Student: The target is the DUF669 domain-containing protein from Facklamia hominis: MTQQQGYEKEFGWDDTIEYDTPDFITLQPGDYWFTVESFERQRHTPNPNSQSKNPLPACNKAVIKLMIETSEGITFATHNLFLHSRTEGLLSAFFGAIGQKKHGEPLRMNWNSVIGSVGVATFKNREYKGNVYNEVDRMIYVDDVDLSKIKNAKPGQAYANPSTNMQQPPANNQTGFTPGQF

The starting minibinder is: DDFIVEYDGFEYFVDRIYFDDNPYYLLYLVDESSDGDFGSSSSYDYEVFLFESEEELEEFLNQ

Predicted starting complex, target first:
């Protein structure tokens, strides 16, 4: 006859359950602050049976997980970077957004400092088979950011809206998750 | 629609992404063998095609 204590309880057969699984948050298209949550080094390998005339050749690939904090909660987008000269502009824009690259200056990429970096990007949506994805439309160099267009708070600035949305613990107060330190 | 095209019997996502106000069009093979995390699925078996204009993309699709 053991009773659970602390953080869990047994339900009775007639108890009410209220918890819903969290919904995936879809961004309204536009500019947002992001934090680089993580990235993974991979290898892009084109299909050897392709008869394409225009494939991106084999190269290293970075799969970057972006975290976006909004007033409705935290959401994510994946951003793929290919380490190939044909896509150098996309590499430059990413490093420009996180403050490593300046316009008109060459950059030696520093992957060791990418995680935790903060930047601004324009996001868009894609819907496929009933699922909605947040995607990057454009990375924005630090020097090009228009702060008046950004739809969320910069990471590490508290948004003081303490009101009735309390059934879910705020992502930054109760879960041990720490918003980006900037 | 504008986000999915067929080429050579396969479906591709069309991702338009900007650099210096110029679009790049990247075609990613649609791979539904991954589980429910569509934004970070496997990249081992997909092709990426790169085009610098919609016209270039359309010529490719009409081969």
């Amino acid at each position: 006859m053991t009773q659970q204590q602390g953080y869990e309880k047994e339900f009775g057969w007639d108890d009410t359950i209220e918890y819903d699984t969290p919904d995936f948050i879809t961004l309204q298209p536009g500019d947002y602050w992001f934090t680089v949550e993580s990235f993974e080094r991979q290898r892009h390998t084109p299909n050897p049976n392709s008869q394409s005339k225009n494939p991106l050749p084999a190269c290293n690939k970075a799969v970057i997980k972006l975290m976006i904090e909004t007033s409705e909660g935290i959401t994510f987008a994946t951003h793929n970077l290919f380490l190939h000269s044909r896509t150098e502009g996309l590499l430059s824009a990413f490093f420009g957004a996180i403050g490593q690259k300046k316009h008109g200056e060459p950059l030696r990429m520093n992957w060791n400092s990418v995680i935790g970096s903060v930047g601004v990007a324009t996001f868009k949506n894609r819907e496929y088979k009933g699922n909605v994805y947040n995607e990057v439309d454009r990375m924005i160099y630090v020097d090009d950011v228009d702060l008046s267009k950004i739809k969320n708070a910069k990471p590490g600035q508290a948004y003081a809206n303490p009101s009735t949305n309390m059934q879910q613990p705020p992502a930054n107060n109760q879960t041990g998750f720490t918003p980006g330190q900037f | 629609d504008d986000f999915i095209v067929e080429y050579d019997g396969f479906e591709y996502f069309v991702d338009r992404i900007y650099f210096d106000d110029n679009p790049y069009y990247l075609l990613y093979l649609v791979d539904e063998s991954s589980d429910g995390d569509f934004g970070s699925s496997s990249s081992y078996d997909y092709e990426v095609f790169l085009f610098e204009s919609e016209e270039e993309l359309e010529e490719f699709l009409n081969q």

Tutor: Every structure and outcome here is a computed prediction, not a laboratory measurement.

Student: Is a binder with glutamate in place of Tyr7, valine in place of Ile17 and methionine in place of Phe49 worse than the start?

Tutor: Yes, it is predicted to be worse, and cannot be placed reliably. Ile17 originally touches the target's Leu90, and Phe49 lies against its Ser52, Asn54 and Pro55. Lost packing may matter, but no single mutation can be blamed.

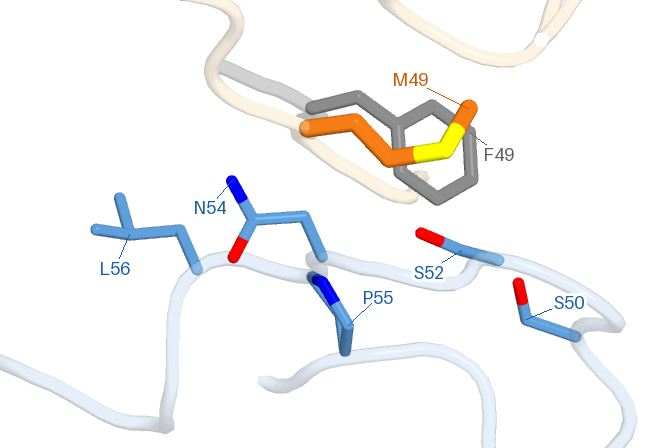
Methionine in place of Phe49 near target Ser52, Asn54 and Pro55, with the old side chain gray, the new orange and target residues blue. Dashes in these pictures mark polar contacts in a single prediction; only those that persist from model to model count as bonds in the text.

Student: Might asparagine in place of Arg16, serine in place of both Val30 and Gly39, and glutamine in place of Phe49 bind more poorly?

Tutor: Yes, poorer binding is expected, with an uncertain placement. Asparagine cannot reproduce Arg16's salt bridge to target Asp137, and two hydrophobic contact residues turn polar.

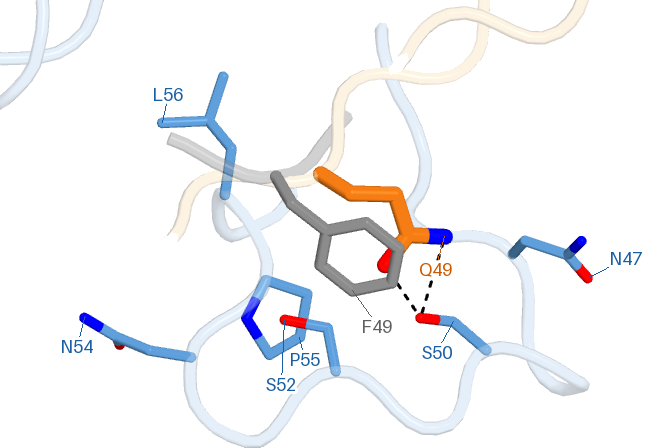
Glutamine in place of Phe49 near target Ser52, Asn54 and Pro55.

Student: How would you describe the impact of threonine in place of Val48?

Tutor: Negative, most likely, and no dependable arrangement emerges. Val48 nestles against the target's His44, Leu56 and Phe82. Threonine has a similar shape, but its hydroxyl probably suits this greasy patch poorly.

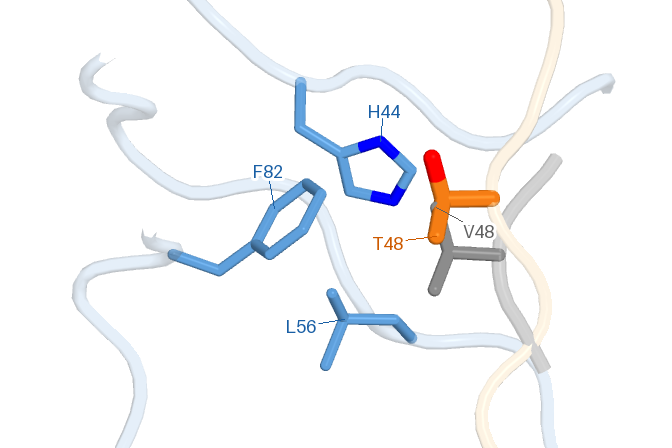
Threonine in place of Val48 near target His44, Leu56 and Phe82.

Student: Does binding get worse or better with histidine in place of Tyr18, glycine in place of Glu47 and threonine in place of Val48?

Tutor: Worse, the predictions say, again without a trustworthy placement. Tyr18 rests against target Asp137 and Arg138, and Glu47 hydrogen-bonds to target Ser50, but Thr48 alone could account for the setback.

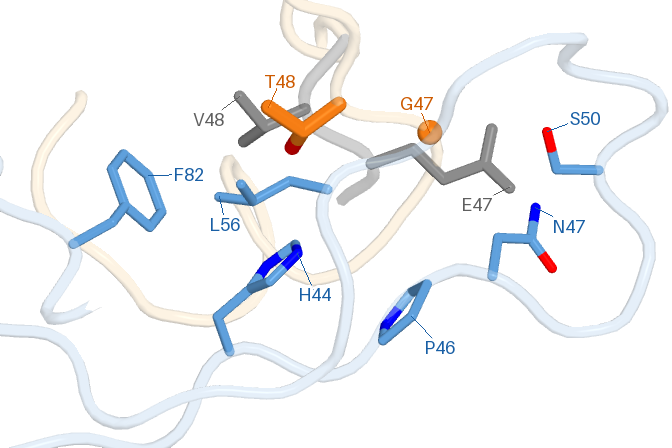
Threonine in place of Val48 and glycine in place of Glu47 near target Ser50, Leu56 and Phe82.

Student: Is the candidate with methionine in place of Ile4 and aspartate in place of Tyr28 worse than the incumbent?

Tutor: Yes, it is predicted to be, and its position is unresolved. Ile4 meets target Tyr128, and Tyr28 meets target Phe82. A charge beside that phenylalanine may be costly, though neither mutation is isolated.

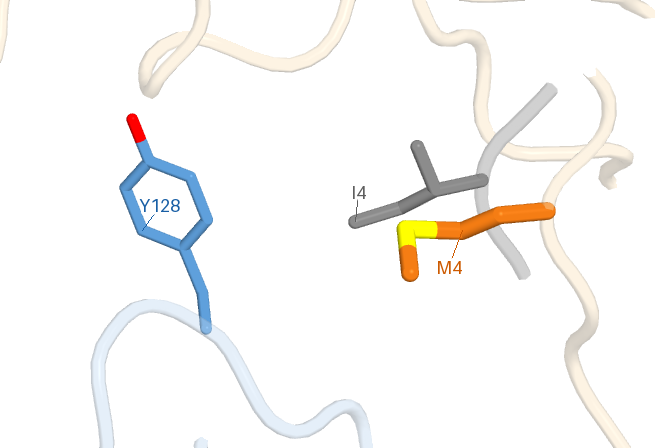
Methionine in place of Ile4 near target Tyr128.

Student: Might aspartate in place of Glu47 bind more poorly?

Tutor: No; it should bind better, and becomes the incumbent. It keeps the hydrogen bond to target Ser50, adds one to the backbone of Asn47 and touches Pro55. The shorter acid seems to fit this target loop more closely.

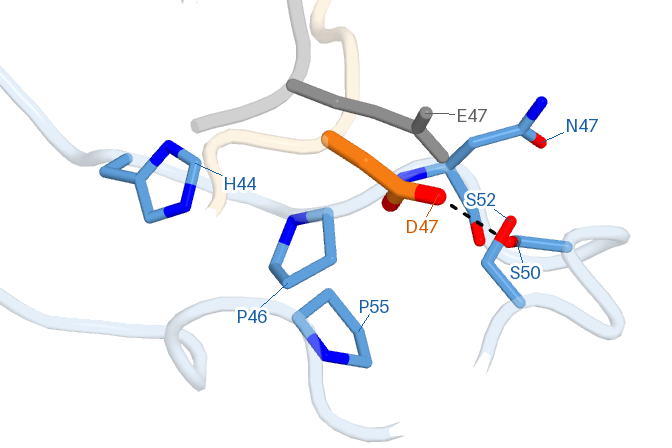
Aspartate in place of Glu47 near target Asn47, Ser50 and Pro55.

Student: What is the impact of isoleucine in place of Asp37, leucine in place of Phe38 and methionine in place of Phe49?

Tutor: Negative, most likely. Position 37 loses its hydrogen bond to target Thr78, Leu38 only grazes the target's Arg126 and Glu135 where phenylalanine sat firmly, and Met49 loses target Pro55. Any of these could contribute.

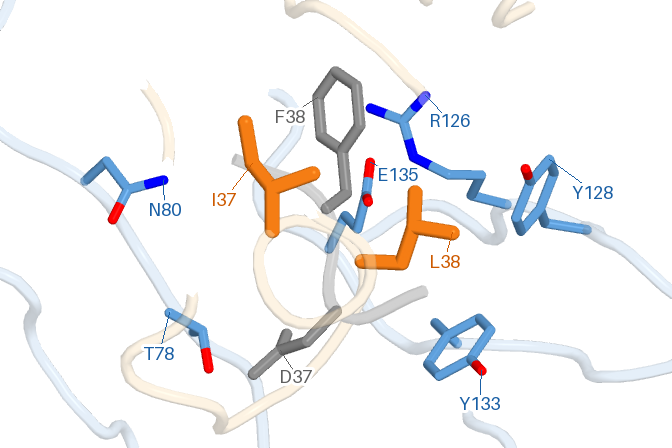
Leucine in place of Phe38 and isoleucine in place of Asp37 near target Thr78, Arg126 and Glu135.

Student: Is binding worse or better with leucine in place of Ser34 and tyrosine in place of Asp37?

Tutor: Better, by prediction, and both carry forward. Tyr37 trades the hydrogen bond to target Thr78 for contact with target Tyr133, while position 34 has no lasting contact before or after. Aromatic packing is a plausible, unproven cause.

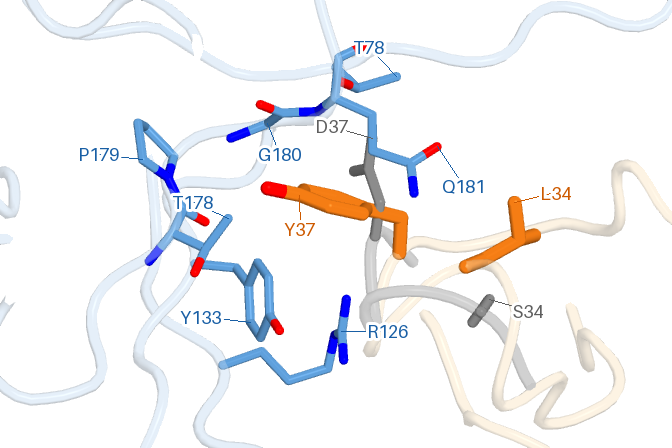
Tyrosine in place of Asp37 and leucine in place of Ser34 near target Thr78 and Tyr133.

Student: Is isoleucine in place of Val48 worse than the incumbent?

Tutor: Yes, it is computed to be worse. It keeps valine's partners, so local contacts don't explain this. Elsewhere, the binder's helix loses links to target Arg126, Lys129 and Tyr133, perhaps because the extra bulk shifts the binder.

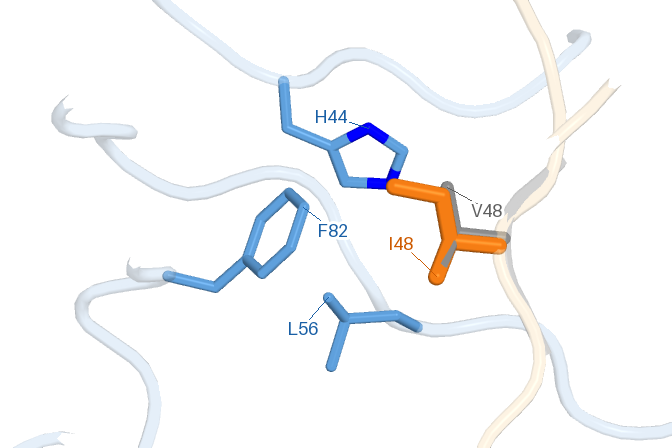
Isoleucine in place of Val48 near target His44, Leu56 and Phe82.

Student: Might aspartate in place of Gly36 bind more poorly?

Tutor: No; binding should be similar, and the incumbent stays. Asp36 forms a salt bridge with target Lys61 and a hydrogen bond with Asn80. Glycine's backbone bond to target Arg126 goes, along with other helix contacts, so gains and losses may cancel.

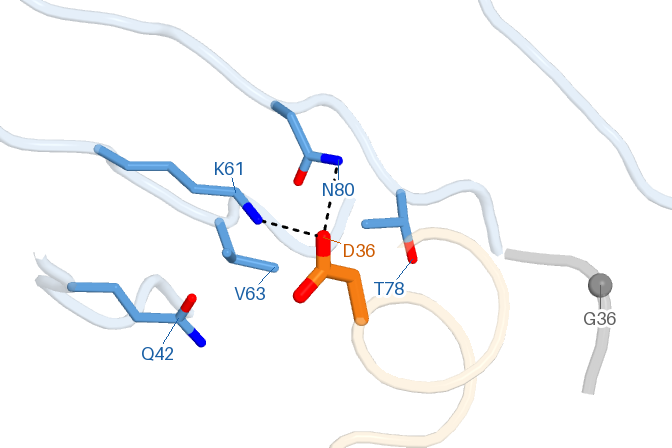
Aspartate in place of Gly36 near target Lys61, Val63 and Asn80, with the old binder laid onto the new pose.

Student: How would you describe valine in place of Gly36, glutamine in place of Phe38, and leucine in place of both Tyr37 and Val48?

Tutor: Strongly negative, most likely. Leu48 loses target His44, Val36 gives up the bond to target Arg126, and Gln38 leaves target Arg126 and Glu135 for Tyr133. Leu37 gains contacts, apparently without compensating.

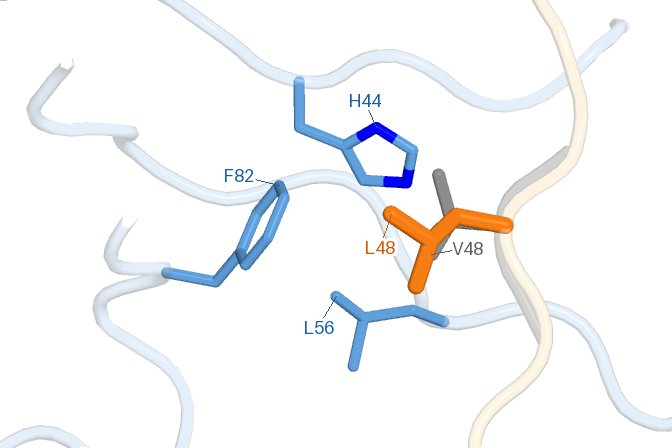
Leucine in place of Val48 near target His44, Leu56 and Phe82.

Student: Does binding get worse or better with proline in place of Val48?

Tutor: Much worse, most likely, with no credible placement. Valine's backbone hydrogen-bonds to that of target Leu56. Proline lacks an amide hydrogen and constrains the chain, which may break that pairing.

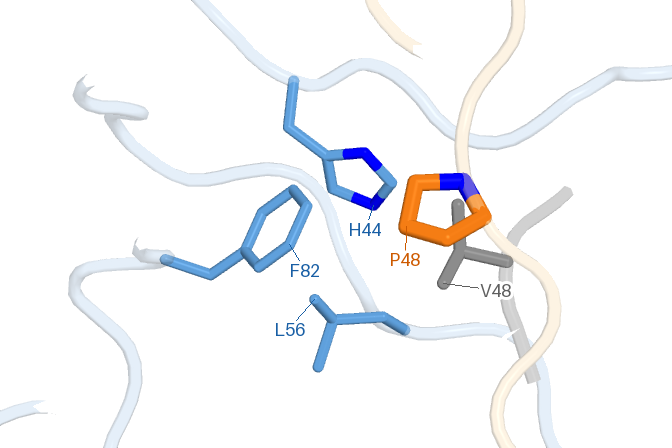
Proline in place of Val48 near target His44, Leu56 and Phe82.

Student: Is serine in place of Asp45 worse than the incumbent?

Tutor: Yes, far worse in the predictions. Aspartate sits against the target's Thr45 and Pro48, whereas serine merely brushes that loop. More distant contacts with target Lys129 and Glu135 also vanish, though the size of the drop is hard to explain.

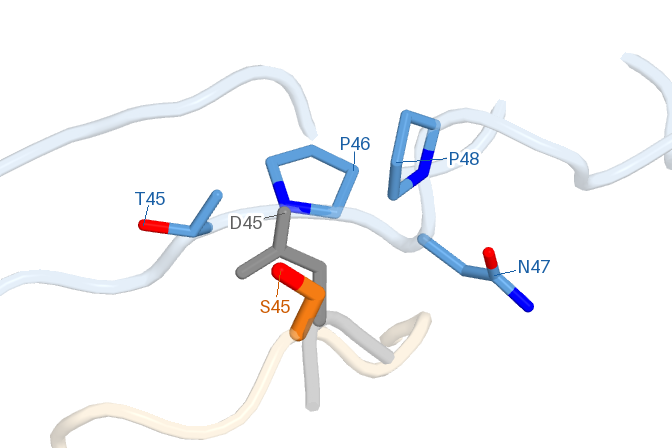
Serine in place of Asp45 near target Thr45 and Pro48.

Student: Might serine in place of Asp15, tryptophan in place of Ser33 and aspartate in place of Gly36 bind more poorly?

Tutor: No; this should bind better, and all three carry forward. Ser15 gives up a salt bridge to target Lys124, but replaces a like-charge encounter with target Glu135 by hydrogen bonds to it and Arg126. Trp33 spreads over target Arg126, Tyr133 and Glu135, where serine made no stable contact. Asp36 again reaches target Lys61; since it was neutral alone, the gain probably needs at least one of the others.

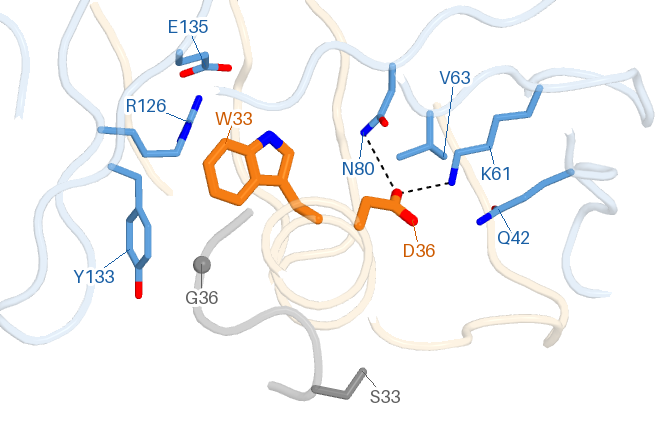
Aspartate in place of Gly36 and tryptophan in place of Ser33 near target Lys61, Asn80, Arg126 and Tyr133, with the old binder laid onto the new pose.

Student: What is the impact of phenylalanine in place of Asp20?

Tutor: Negligible, most likely, so it is not kept. It removes a negative charge near target Asp144 and adds contact with target His103 and Tyr141. The contacts don't explain why that brings no gain.

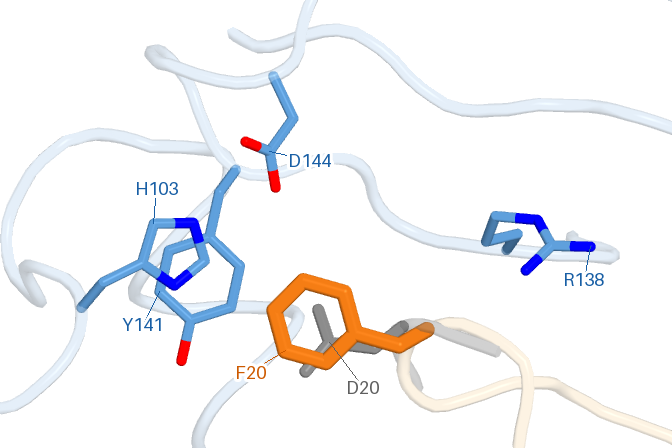
Phenylalanine in place of Asp20 near target His103, Tyr141 and Asp144.

Student: Is binding worse or better with arginine in place of Phe3, isoleucine in place of both Tyr24 and Leu50, and threonine in place of Ser53?

Tutor: Better, most likely, making this the incumbent. Ile24 keeps target Leu90 and adds Thr87; Ile50 keeps target Arg86 and Thr87 and adds Leu56. Positions 3 and 53 have little or no contact either way, so snugger hydrophobic packing is the likelier, though unisolated, cause.

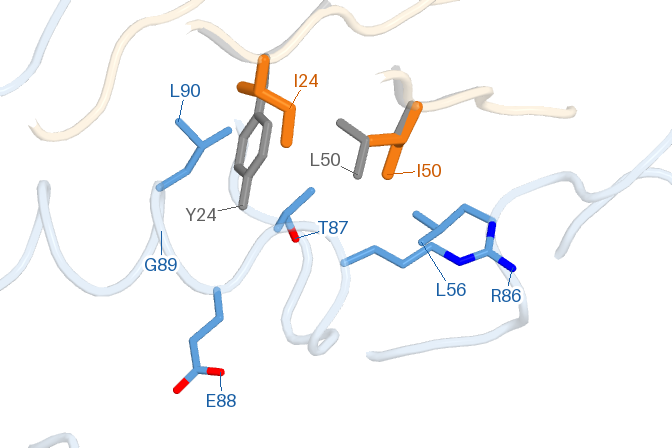
Isoleucine in place of Tyr24 and Leu50 near target Leu56, Arg86, Thr87 and Leu90.

Student: Is methionine in place of Phe13 worse than the incumbent?

Tutor: No, they're predicted to be comparable, and phenylalanine stays. Both lie against target Arg126 and Tyr128, suggesting a ring is not essential here.

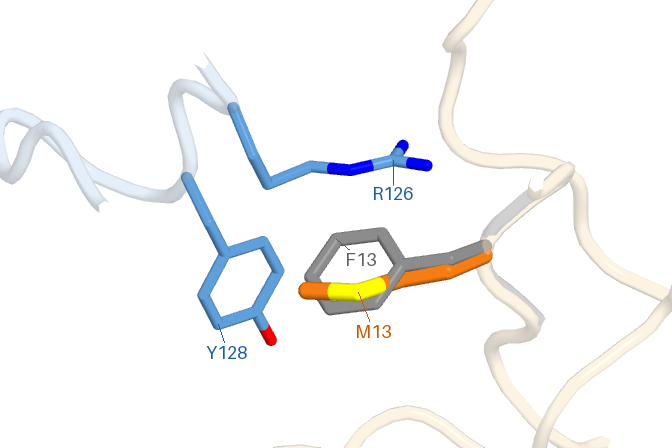
Methionine in place of Phe13 near target Arg126 and Tyr128.

Student: Might glutamate in place of Ser15 and leucine in place of Phe19 bind more poorly?

Tutor: No; binding should be similar, and neither is kept. Leu19 retains phenylalanine's contacts with target Gly89 and Leu90. Glu15 swaps a hydrogen bond to target Glu135 for a like-charge encounter, apparently tolerated in this pairing.

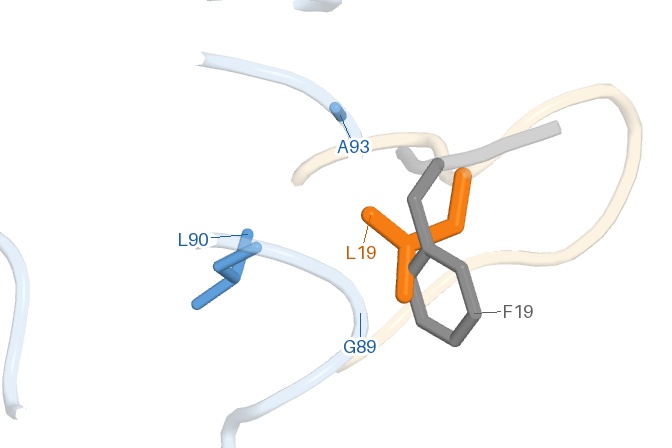
Leucine in place of Phe19 near target Gly89 and Leu90.

Student: Which design is best overall?

Tutor: The one with Arg3, Ser15, Ile24, Trp33, Leu34, Asp36, Tyr37, Asp47, Ile50 and Thr53. It has a confidently modelled interface and is predicted to bind far better than the start: DDRIVEYDGFEYFVSRIYFDDNPIYLLYLVDEWLDDYFGSSSSYDYDVFIFETEEELEEFLNQ

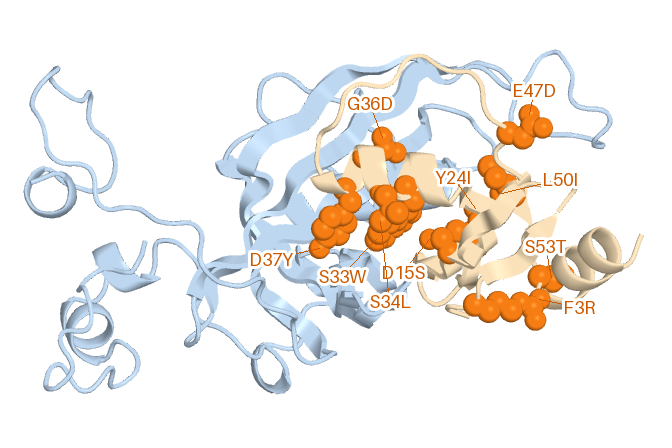
The final complex, with the target pale blue, the binder pale orange and side chains that differ from the start as orange spheres.

Student: What does this target want from a binder?

Tutor: The predictions favor valine at binder position 48, against target His44, Leu56 and Phe82, with its backbone paired to Leu56. Beside it, they favor aspartates at 45 and 47 along the target loop running from Thr45 to Pro55.

The better designs also place large aromatics at 33 and 37 around target Tyr133, and isoleucines at 24 and 50 near target Thr87, though these arrive in combinations. They retain Arg16 and Tyr18 at target Asp137, and Tyr28 at target Phe82. Positions 13, 19 and 20 tolerate the hydrophobic alternatives tried.

The predictions argue against a polar residue, a larger one or proline at 48, and against serine at 45. Replacing Phe49 also looks risky, although it is never changed alone.